Interviewer: The target is a carboxypeptidase-like regulatory domain-containing protein from unclassified Bacteroides.

Target sequence: MKTIILSLTLALSMSFSLNASNKTSNEKKSAMKETAAIESVENAEAVFTLNGTVYDPNENEALSGACIEIDGKKYYSDLSGNFNIPSLRKGKYTVSVNFISYQSQTVEVDLSKNETIEIAIRQL

Starting minibinder: NYIIRKMKKMTNKMIKYYTKLYMKKILKVEQQGGSPEDDEELKLIKYILSILTIIFEILYELENQ

Predicted complex (target, then binder):
């Protein structure tokens, strides 16, 4: 049972920031007048956003603070049980959802556009 | 055992309650320009969640015997 380890890291990883980056007063000085324009146009692959909710279907309630892991990165559901994962390239992803006292759930998502999913998890 | 299952469900509700409280407090501390790692209330909530998790695991094991 690895729930003790998960719960101890839960408190450390629950730093939910509201896009609140401090205003940067760092001025970027691009004072280059010499434009020897070698423009390498990089192929910008389309990126998509995966939105979703984590909920308990038996209690009929959204779960706040659930950990969503995708592509090796962790995200957490907000106070309404929602998550938003931006800047994902087209492809197949394995999405893992964990919450203490709940059974882990894994979902496969084939992302070819912005998507919204609902992930149901059950109490242990 | 009915009693153990009922206590497990209550513990689960408490875990969800304090998890939301923790998230709300983080937002409040950050809104006020504070540092969450220095907030004593946040430390207390983390401690409560740790205790509740241990209680849940004990109840889960007892229920599945």
């Amino acid at each position: 049972m690895k729930t003790i380890i998960l719960s101890l890291t839960l408190a450390l990883s629950m730093s939910f920031s509201l896009n609140a980056s401090n205003k940067t007063s760092n001025e970027k000085k691009s004072a280059m007048k010499e434009t020897a324009a070698i423009e390498s146009v990089e192929n910008a692959e389309a990126v998509f956003t995966l939105n979703g909710t984590v909920y308990d279907p038996n209690e009929n309630e959204a779960l706040s603070g659930a950990c969503i892991e995708i592509d090796g990165k962790k995200y957490y559901s907000d106070l309404s049980g929602n998550f938003n994962i931006p800047s994902l390239r087209k492809g197949k992803y394995t999405v893992s959802v964990n919450f203490i006292s709940y059974q882990s759930q894994t979902v496969e998502v084939d992302l070819s556009k912005n998507e919204t999913i609902e992930i149901a998890i059950r109490q242990l | 055992n009915y009693i153990i299952r009922k206590m497990k469900k209550m513990t689960n509700k408490m875990i969800k309650y304090y998890t939301k409280l923790y998230m709300k407090k983080i937002l409040k501390v950050e809104q006020q320009g504070g540092s969450p790692e220095d907030d004593e209330e946040l430390k207390l909530i983390k401690y409560i969640l740790s205790i509740l998790t241990i209680i849940f695991e004990i109840l889960y094991e007892l229920e599945n015997q």

Designer: All structures and outcomes here are computed predictions, not measurements.

Interviewer: What does E30A do to the binder?

Designer: It is predicted to be neutral. Neither glutamate nor alanine at this position in helix 1 makes a steady contact with the target, so the charge seems dispensable. The starting design remains the parent, the best design so far, on which each change is made.

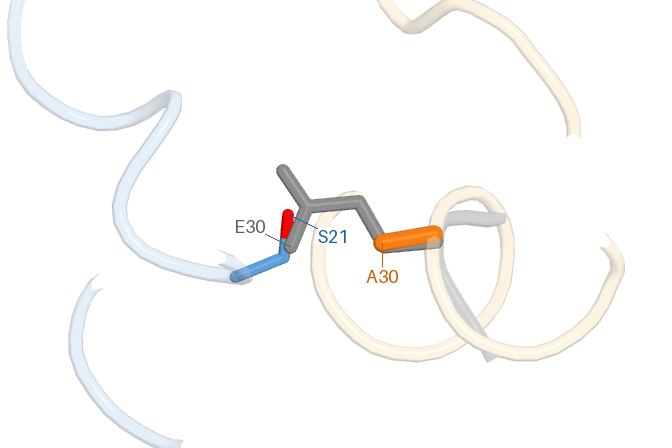
E30A with target Ser21, the old binder laid onto the new pose, showing the old side chain in gray, the new one in orange and the target in blue. Each close-up shows one of several predicted models, with close polar atoms joined by dashes; the text counts only contacts that most of the models share.

Interviewer: How about K6M?

Designer: The modelled interface is about as good as before. Binder Lys6, early in helix 1, has no lasting partner on the target, and methionine finds none either. Lysine stays.

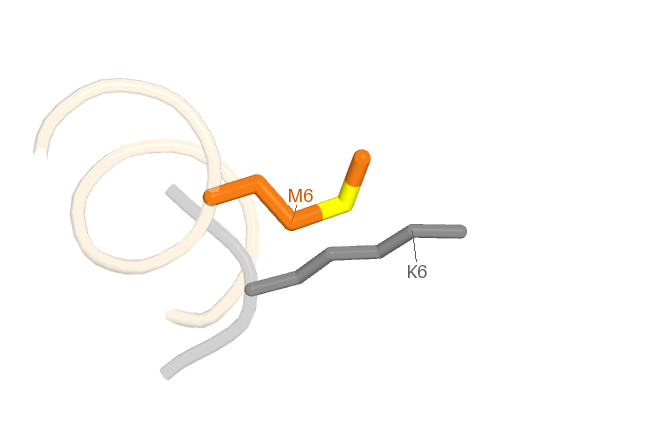
K6M, with no target residue close enough to be drawn.

Interviewer: What happens with I26L?

Designer: This variant comes out level in the prediction. Ile26 on helix 1 only grazes target Ser15 and Phe16, whereas leucine rests against target Leu18. Binder Met23 also gains Leu18 but leaves target Ser64, Asp78 and Leu79. The gains and losses may cancel, and the parent is unchanged.

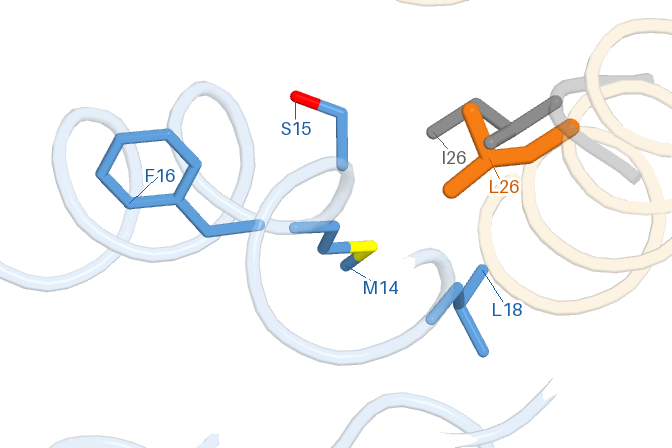
I26L with target Met14, Ser15, Phe16 and Leu18.

Interviewer: And I15F?

Designer: It is predicted to be strongly deleterious. Ile15 on helix 1 lies against target Ile100. Phenylalanine keeps that contact and adds target Phe99, but binder Thr19 loses Phe99, and binder Asn12 loses its packing against target Gln123. The ring probably crowds its neighbours, so isoleucine is retained.

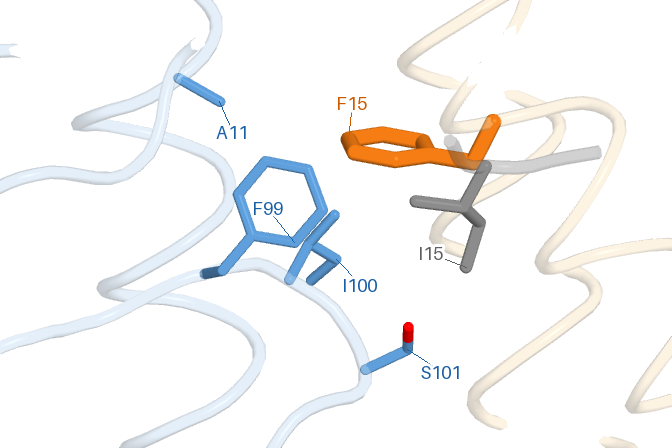
I15F with target Ala11, Phe99, Ile100 and Ser101.

Interviewer: What does E30H give?

Designer: No real change in predicted affinity. Histidine brushes target Asn22, where glutamate had no steady contact. Together with the alanine variant, this suggests that little depends on binder position 30. The parent stands.

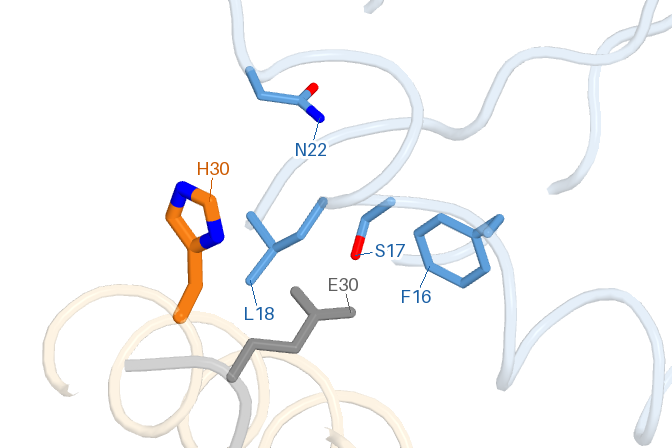
E30H with target Phe16, Ser17, Leu18 and Asn22.

Interviewer: How does K24I fare?

Designer: It ties with the parent in the prediction and is not kept. Both side chains meet target Leu79 from helix 1, so lysine's hydrocarbon stem may serve as well as isoleucine. The pose shifts, bringing binder Thr53 and Glu57 against target Leu8 and binder Tyr60 against target Ile4, without a net benefit.

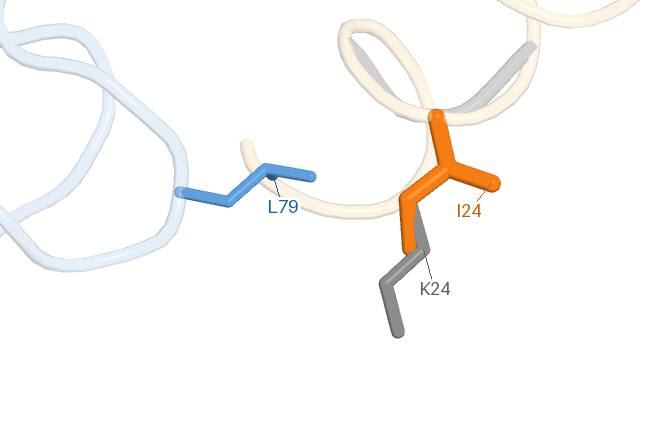
K24I with target Leu79, the old binder laid onto the new pose.

Interviewer: What about K16R?

Designer: This change is expected to enhance affinity. Lys16 on helix 1 forms a salt bridge with target Glu61, contacts Phe99 and hydrogen-bonds to Tyr102. Arginine keeps the salt bridge and Phe99, trades the hydrogen bond for packing against Tyr102, and also reaches target Glu59 and Leu63. Its broad, flat, positive end plausibly suits this acidic and aromatic patch.

Elsewhere, binder Asn12, Thr19 and Lys20 gain target Tyr102, Gly65 and Leu79 respectively, while binder Met23 loses target Ser64, Asp78 and Leu79. This variant becomes the parent.

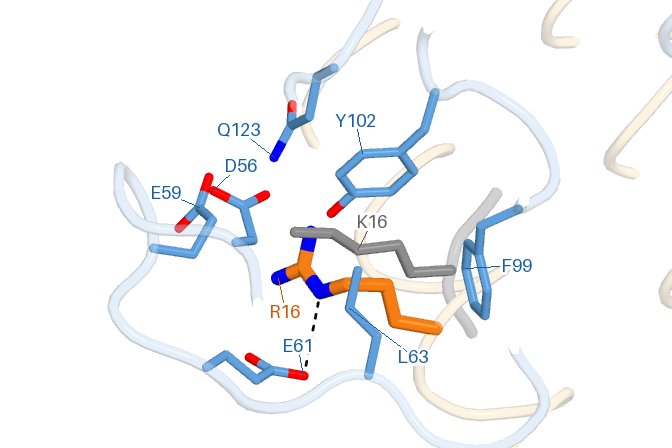
K16R with target Asp56, Glu59, Glu61, Leu63, Phe99, Tyr102 and Gln123.

Interviewer: What does K28Y do on that parent?

Designer: It is neutral in the prediction and is set aside. Neither residue at this helix 1 position steadily engages the target. The pose moves and binder Met23 and Ile26 lose target Leu18, apparently at little cost.

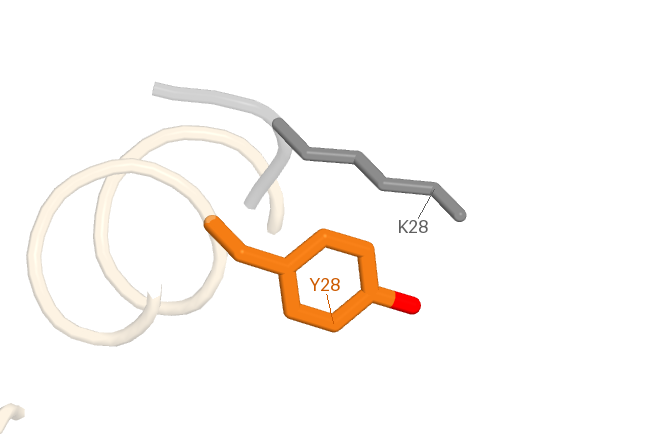
K28Y, with no target residue near enough to be drawn.

Interviewer: And K46E?

Designer: The modelled interface neither improves nor deteriorates. Lys46 on helix 2 skims target Phe16, and glutamate skims target Leu12. Such glancing contacts with nonpolar residues probably favor neither charge. The parent keeps lysine.

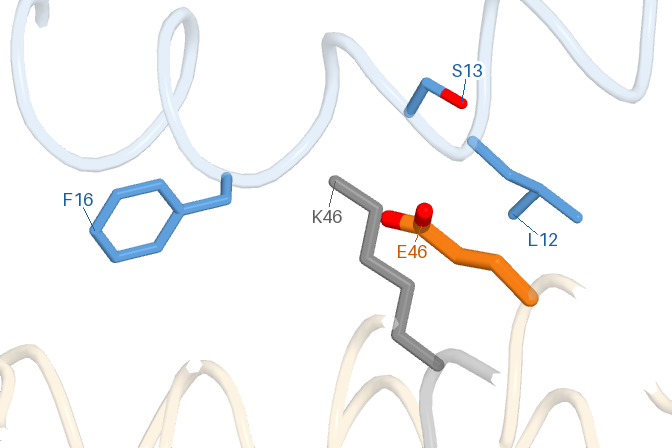
K46E with target Leu12, Ser13 and Phe16.

Interviewer: How does M23T compare?

Designer: Expected affinity is about the same. Met23 on helix 1 touches target Leu18 and Gly65. Threonine instead hydrogen-bonds to target Ser64 and meets Leu79, while binder Arg16 loses target Phe99. A small polar residue seems an even exchange here, so methionine remains.

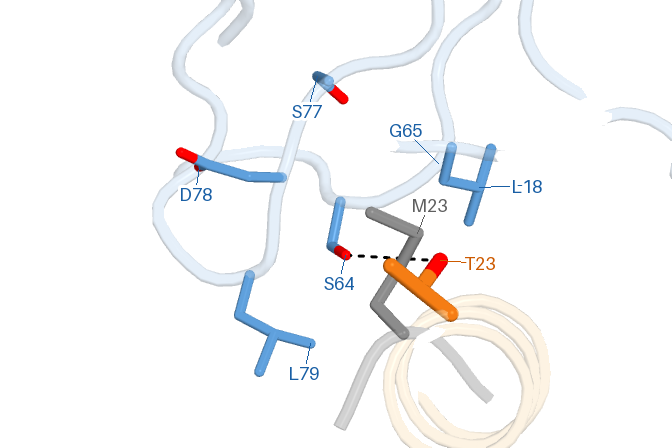
M23T with target Leu18, Ser64, Gly65, Ser77, Asp78 and Leu79.

Interviewer: What is the effect of T19W?

Designer: The modelled interface deteriorates sharply. Thr19 on helix 1 sits against target Gly65 and Phe99. Tryptophan keeps both and adds a hydrogen bond to the Gly65 backbone. Binder Arg16 gains a hydrogen bond to target Tyr102 but loses Phe99, binder Met23 gains target Asp78, and binder Ile26 loses target Leu18. Those exchanges do not clearly explain so large a drop, though the indole may be too bulky for this spot. Threonine stays.

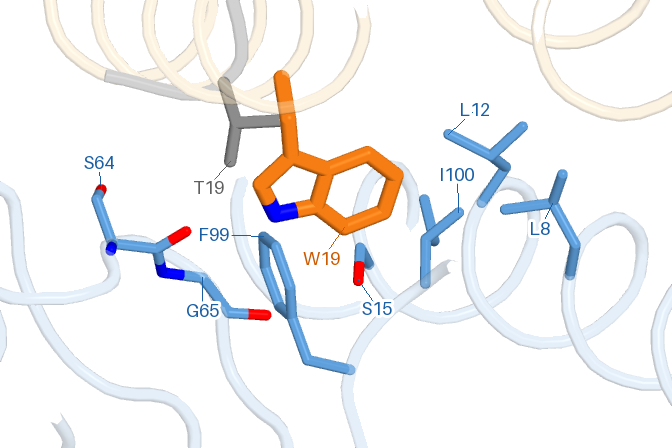
T19W with target Leu8, Leu12, Ser15, Ser64, Gly65, Phe99 and Ile100.

Interviewer: What about M23R?

Designer: It comes out far behind in the prediction and is dropped. Methionine contacts target Leu18 and Gly65, but the arginine variant cannot be placed reliably on the target, so its contacts are unknown. Since threonine is tolerated, I suspect arginine's length or charge more than polarity itself.

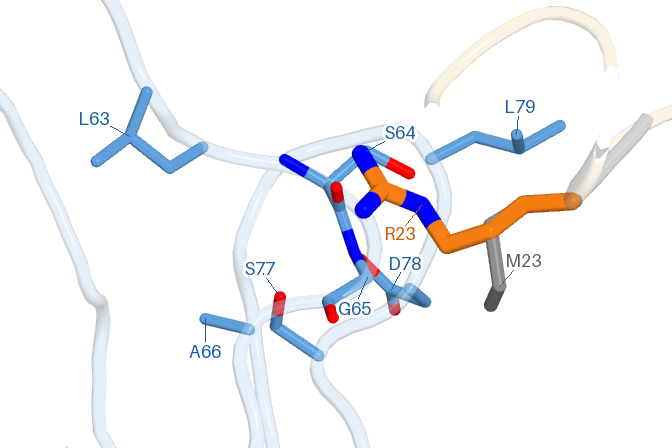
M23R laid onto the earlier design's pose, with target residues including Ser64, Gly65, Asp78 and Leu79.

Interviewer: How does T53L turn out?

Designer: It is expected to reduce affinity. Thr53 on helix 2 only brushes target Ile100, while leucine settles against target Leu8, Thr9 and Leu12. Binder Arg16 gains a hydrogen bond to target Tyr102, but binder Asn12 loses Tyr102 and binder Thr19 loses target Gly65. The added packing on helix 2 may unsettle helix 1. The parent is retained.

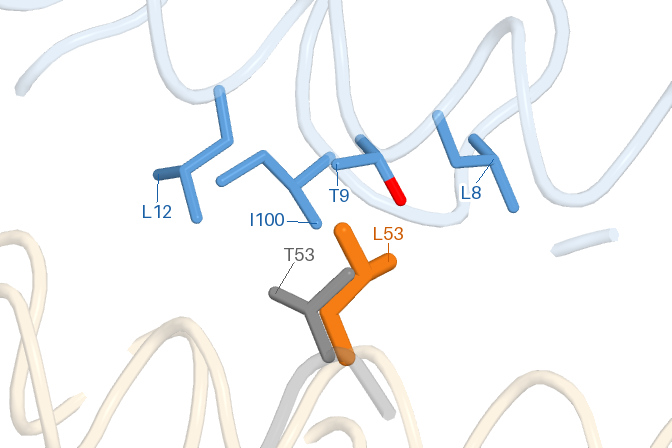
T53L with target Leu8, Thr9, Leu12 and Ile100.

Interviewer: And N12T?

Designer: It is predicted to be beneficial. Asn12 on helix 1 hydrogen-bonds to target Ser101 and Gln123, and lies against Tyr102 and Gln123. Threonine keeps all of this except the hydrogen bond to Gln123, and binder Arg16 gains one to Tyr102. The shorter side chain may fit this loop more comfortably. The Arg16 bond also appears with T19W and T53L, so it is no guarantee of improvement. The parent now carries N12T+K16R.

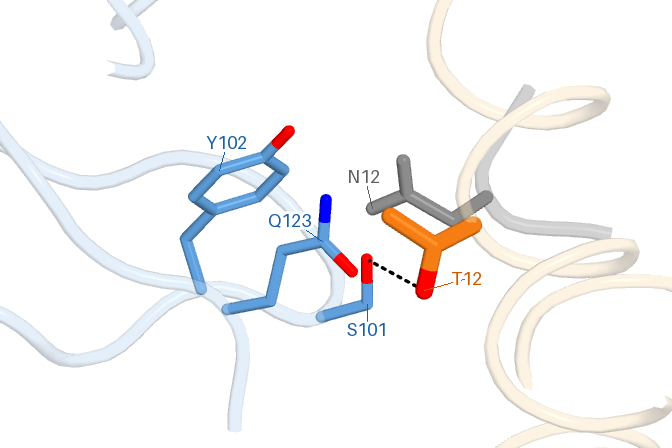
N12T with target Ser101, Tyr102 and Gln123.

Interviewer: What does L27F do?

Designer: The prediction puts it level with the parent. Leu27 on helix 1 touches target Leu79, whereas phenylalanine holds no steady contact, which suggests that this contact contributes little. Leucine is kept.

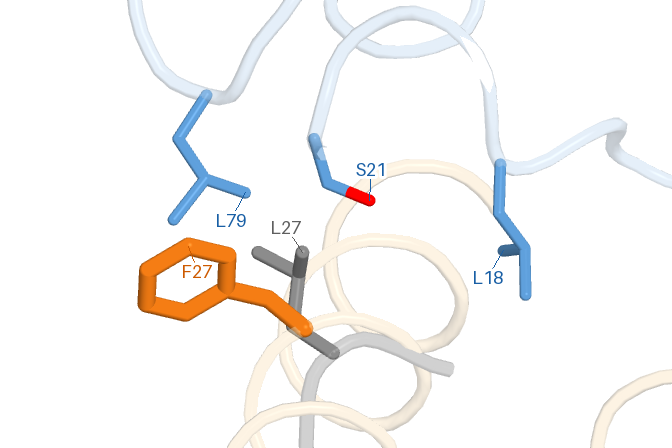
L27F with target Leu18, Ser21 and Leu79.

Interviewer: How about K9H?

Designer: It is predicted to be neutral and is not carried forward. Lys9 on helix 1 lightly touches target Glu59 and Gln123, and histidine forms a hydrogen bond to Glu59. A bond at the edge of an interface competes with water, which may be why it brings no clear gain.

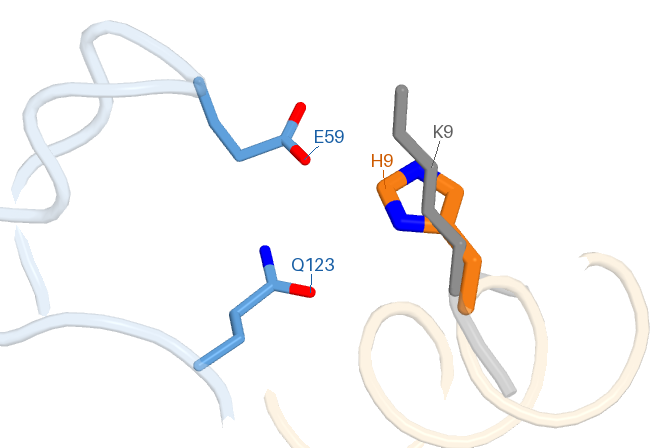
K9H with target Glu59 and Gln123.

Interviewer: What happens with T19F?

Designer: This variant comes out behind in the prediction, so the parent stands. Binder Thr19 contacts target Met14, Gly65 and Phe99. Phenylalanine keeps the latter two and exchanges Met14 for target Leu12 and Ile100. Meanwhile binder Arg16, Lys20 and Ile26 lose target Phe99, Leu79 and Leu18 respectively. Crowding would fit both variants at this position, with the larger tryptophan costing more.

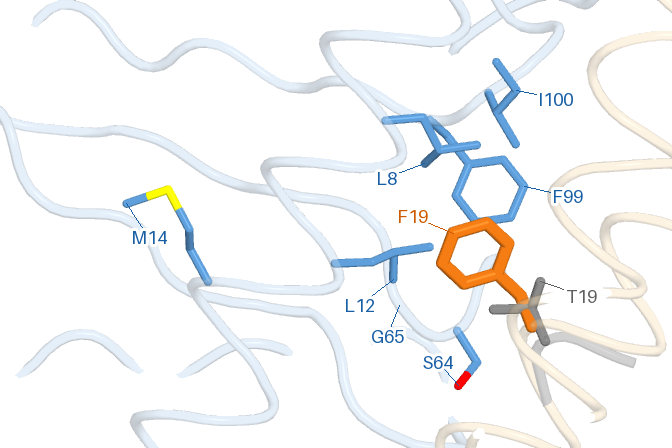
T19F with target Leu8, Leu12, Met14, Ser64, Gly65, Phe99 and Ile100.

Interviewer: Which design is best overall?

Designer: N12T+K16R, which comes out far ahead of the starting design in the prediction and has a confidently modelled interface.

Final sequence: NYIIRKMKKMTTKMIRYYTKLYMKKILKVEQQGGSPEDDEELKLIKYILSILTIIFEILYELENQ

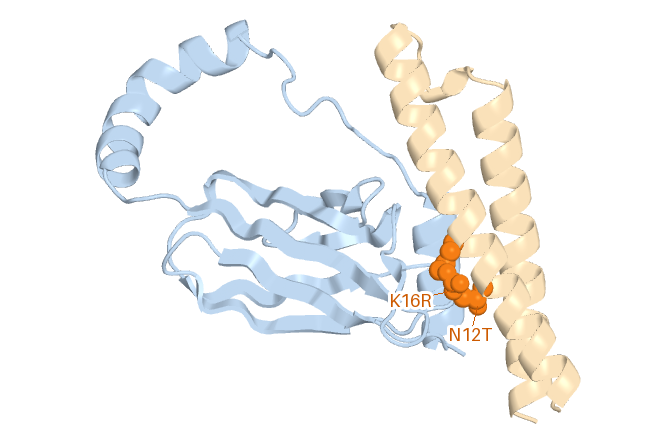
The final complex, with the target pale blue, the binder pale orange and the side chains changed by N12T+K16R as orange spheres.

Interviewer: What does this target want from a binder?

Designer: The predictions favor a close fit between one face of helix 1, at positions 12, 15, 16 and 19, and the target's Glu61 to Gly65 and Phe99 to Tyr102 stretches. They prefer a compact hydrogen-bonding threonine at 12 beside target Ser101, isoleucine over phenylalanine at 15 against Ile100, arginine at 16 between Glu61 and the aromatic residues, and a small threonine at 19 against Gly65 and Phe99. Position 23 accepts methionine or threonine.

Around that core, binder Lys8 hydrogen-bonds to the backbone of target Leu124, while Thr53, Phe56, Glu57 and Tyr60 on helix 2 cover a largely nonpolar target surface that includes Ile4, Leu8, Ile100 and Leu124. Of these binder positions only 53 is varied, so the preferences of the others remain open.

The predictions argue against aromatic bulk at 15 and 19, arginine at 23 and leucine at 53, and are indifferent to the changes tried at 6, 9, 24, 26, 27, 28, 30 and 46. They favor modest changes that preserve the central polar contacts over larger hydrophobic side chains that gain contacts at their neighbours' expense.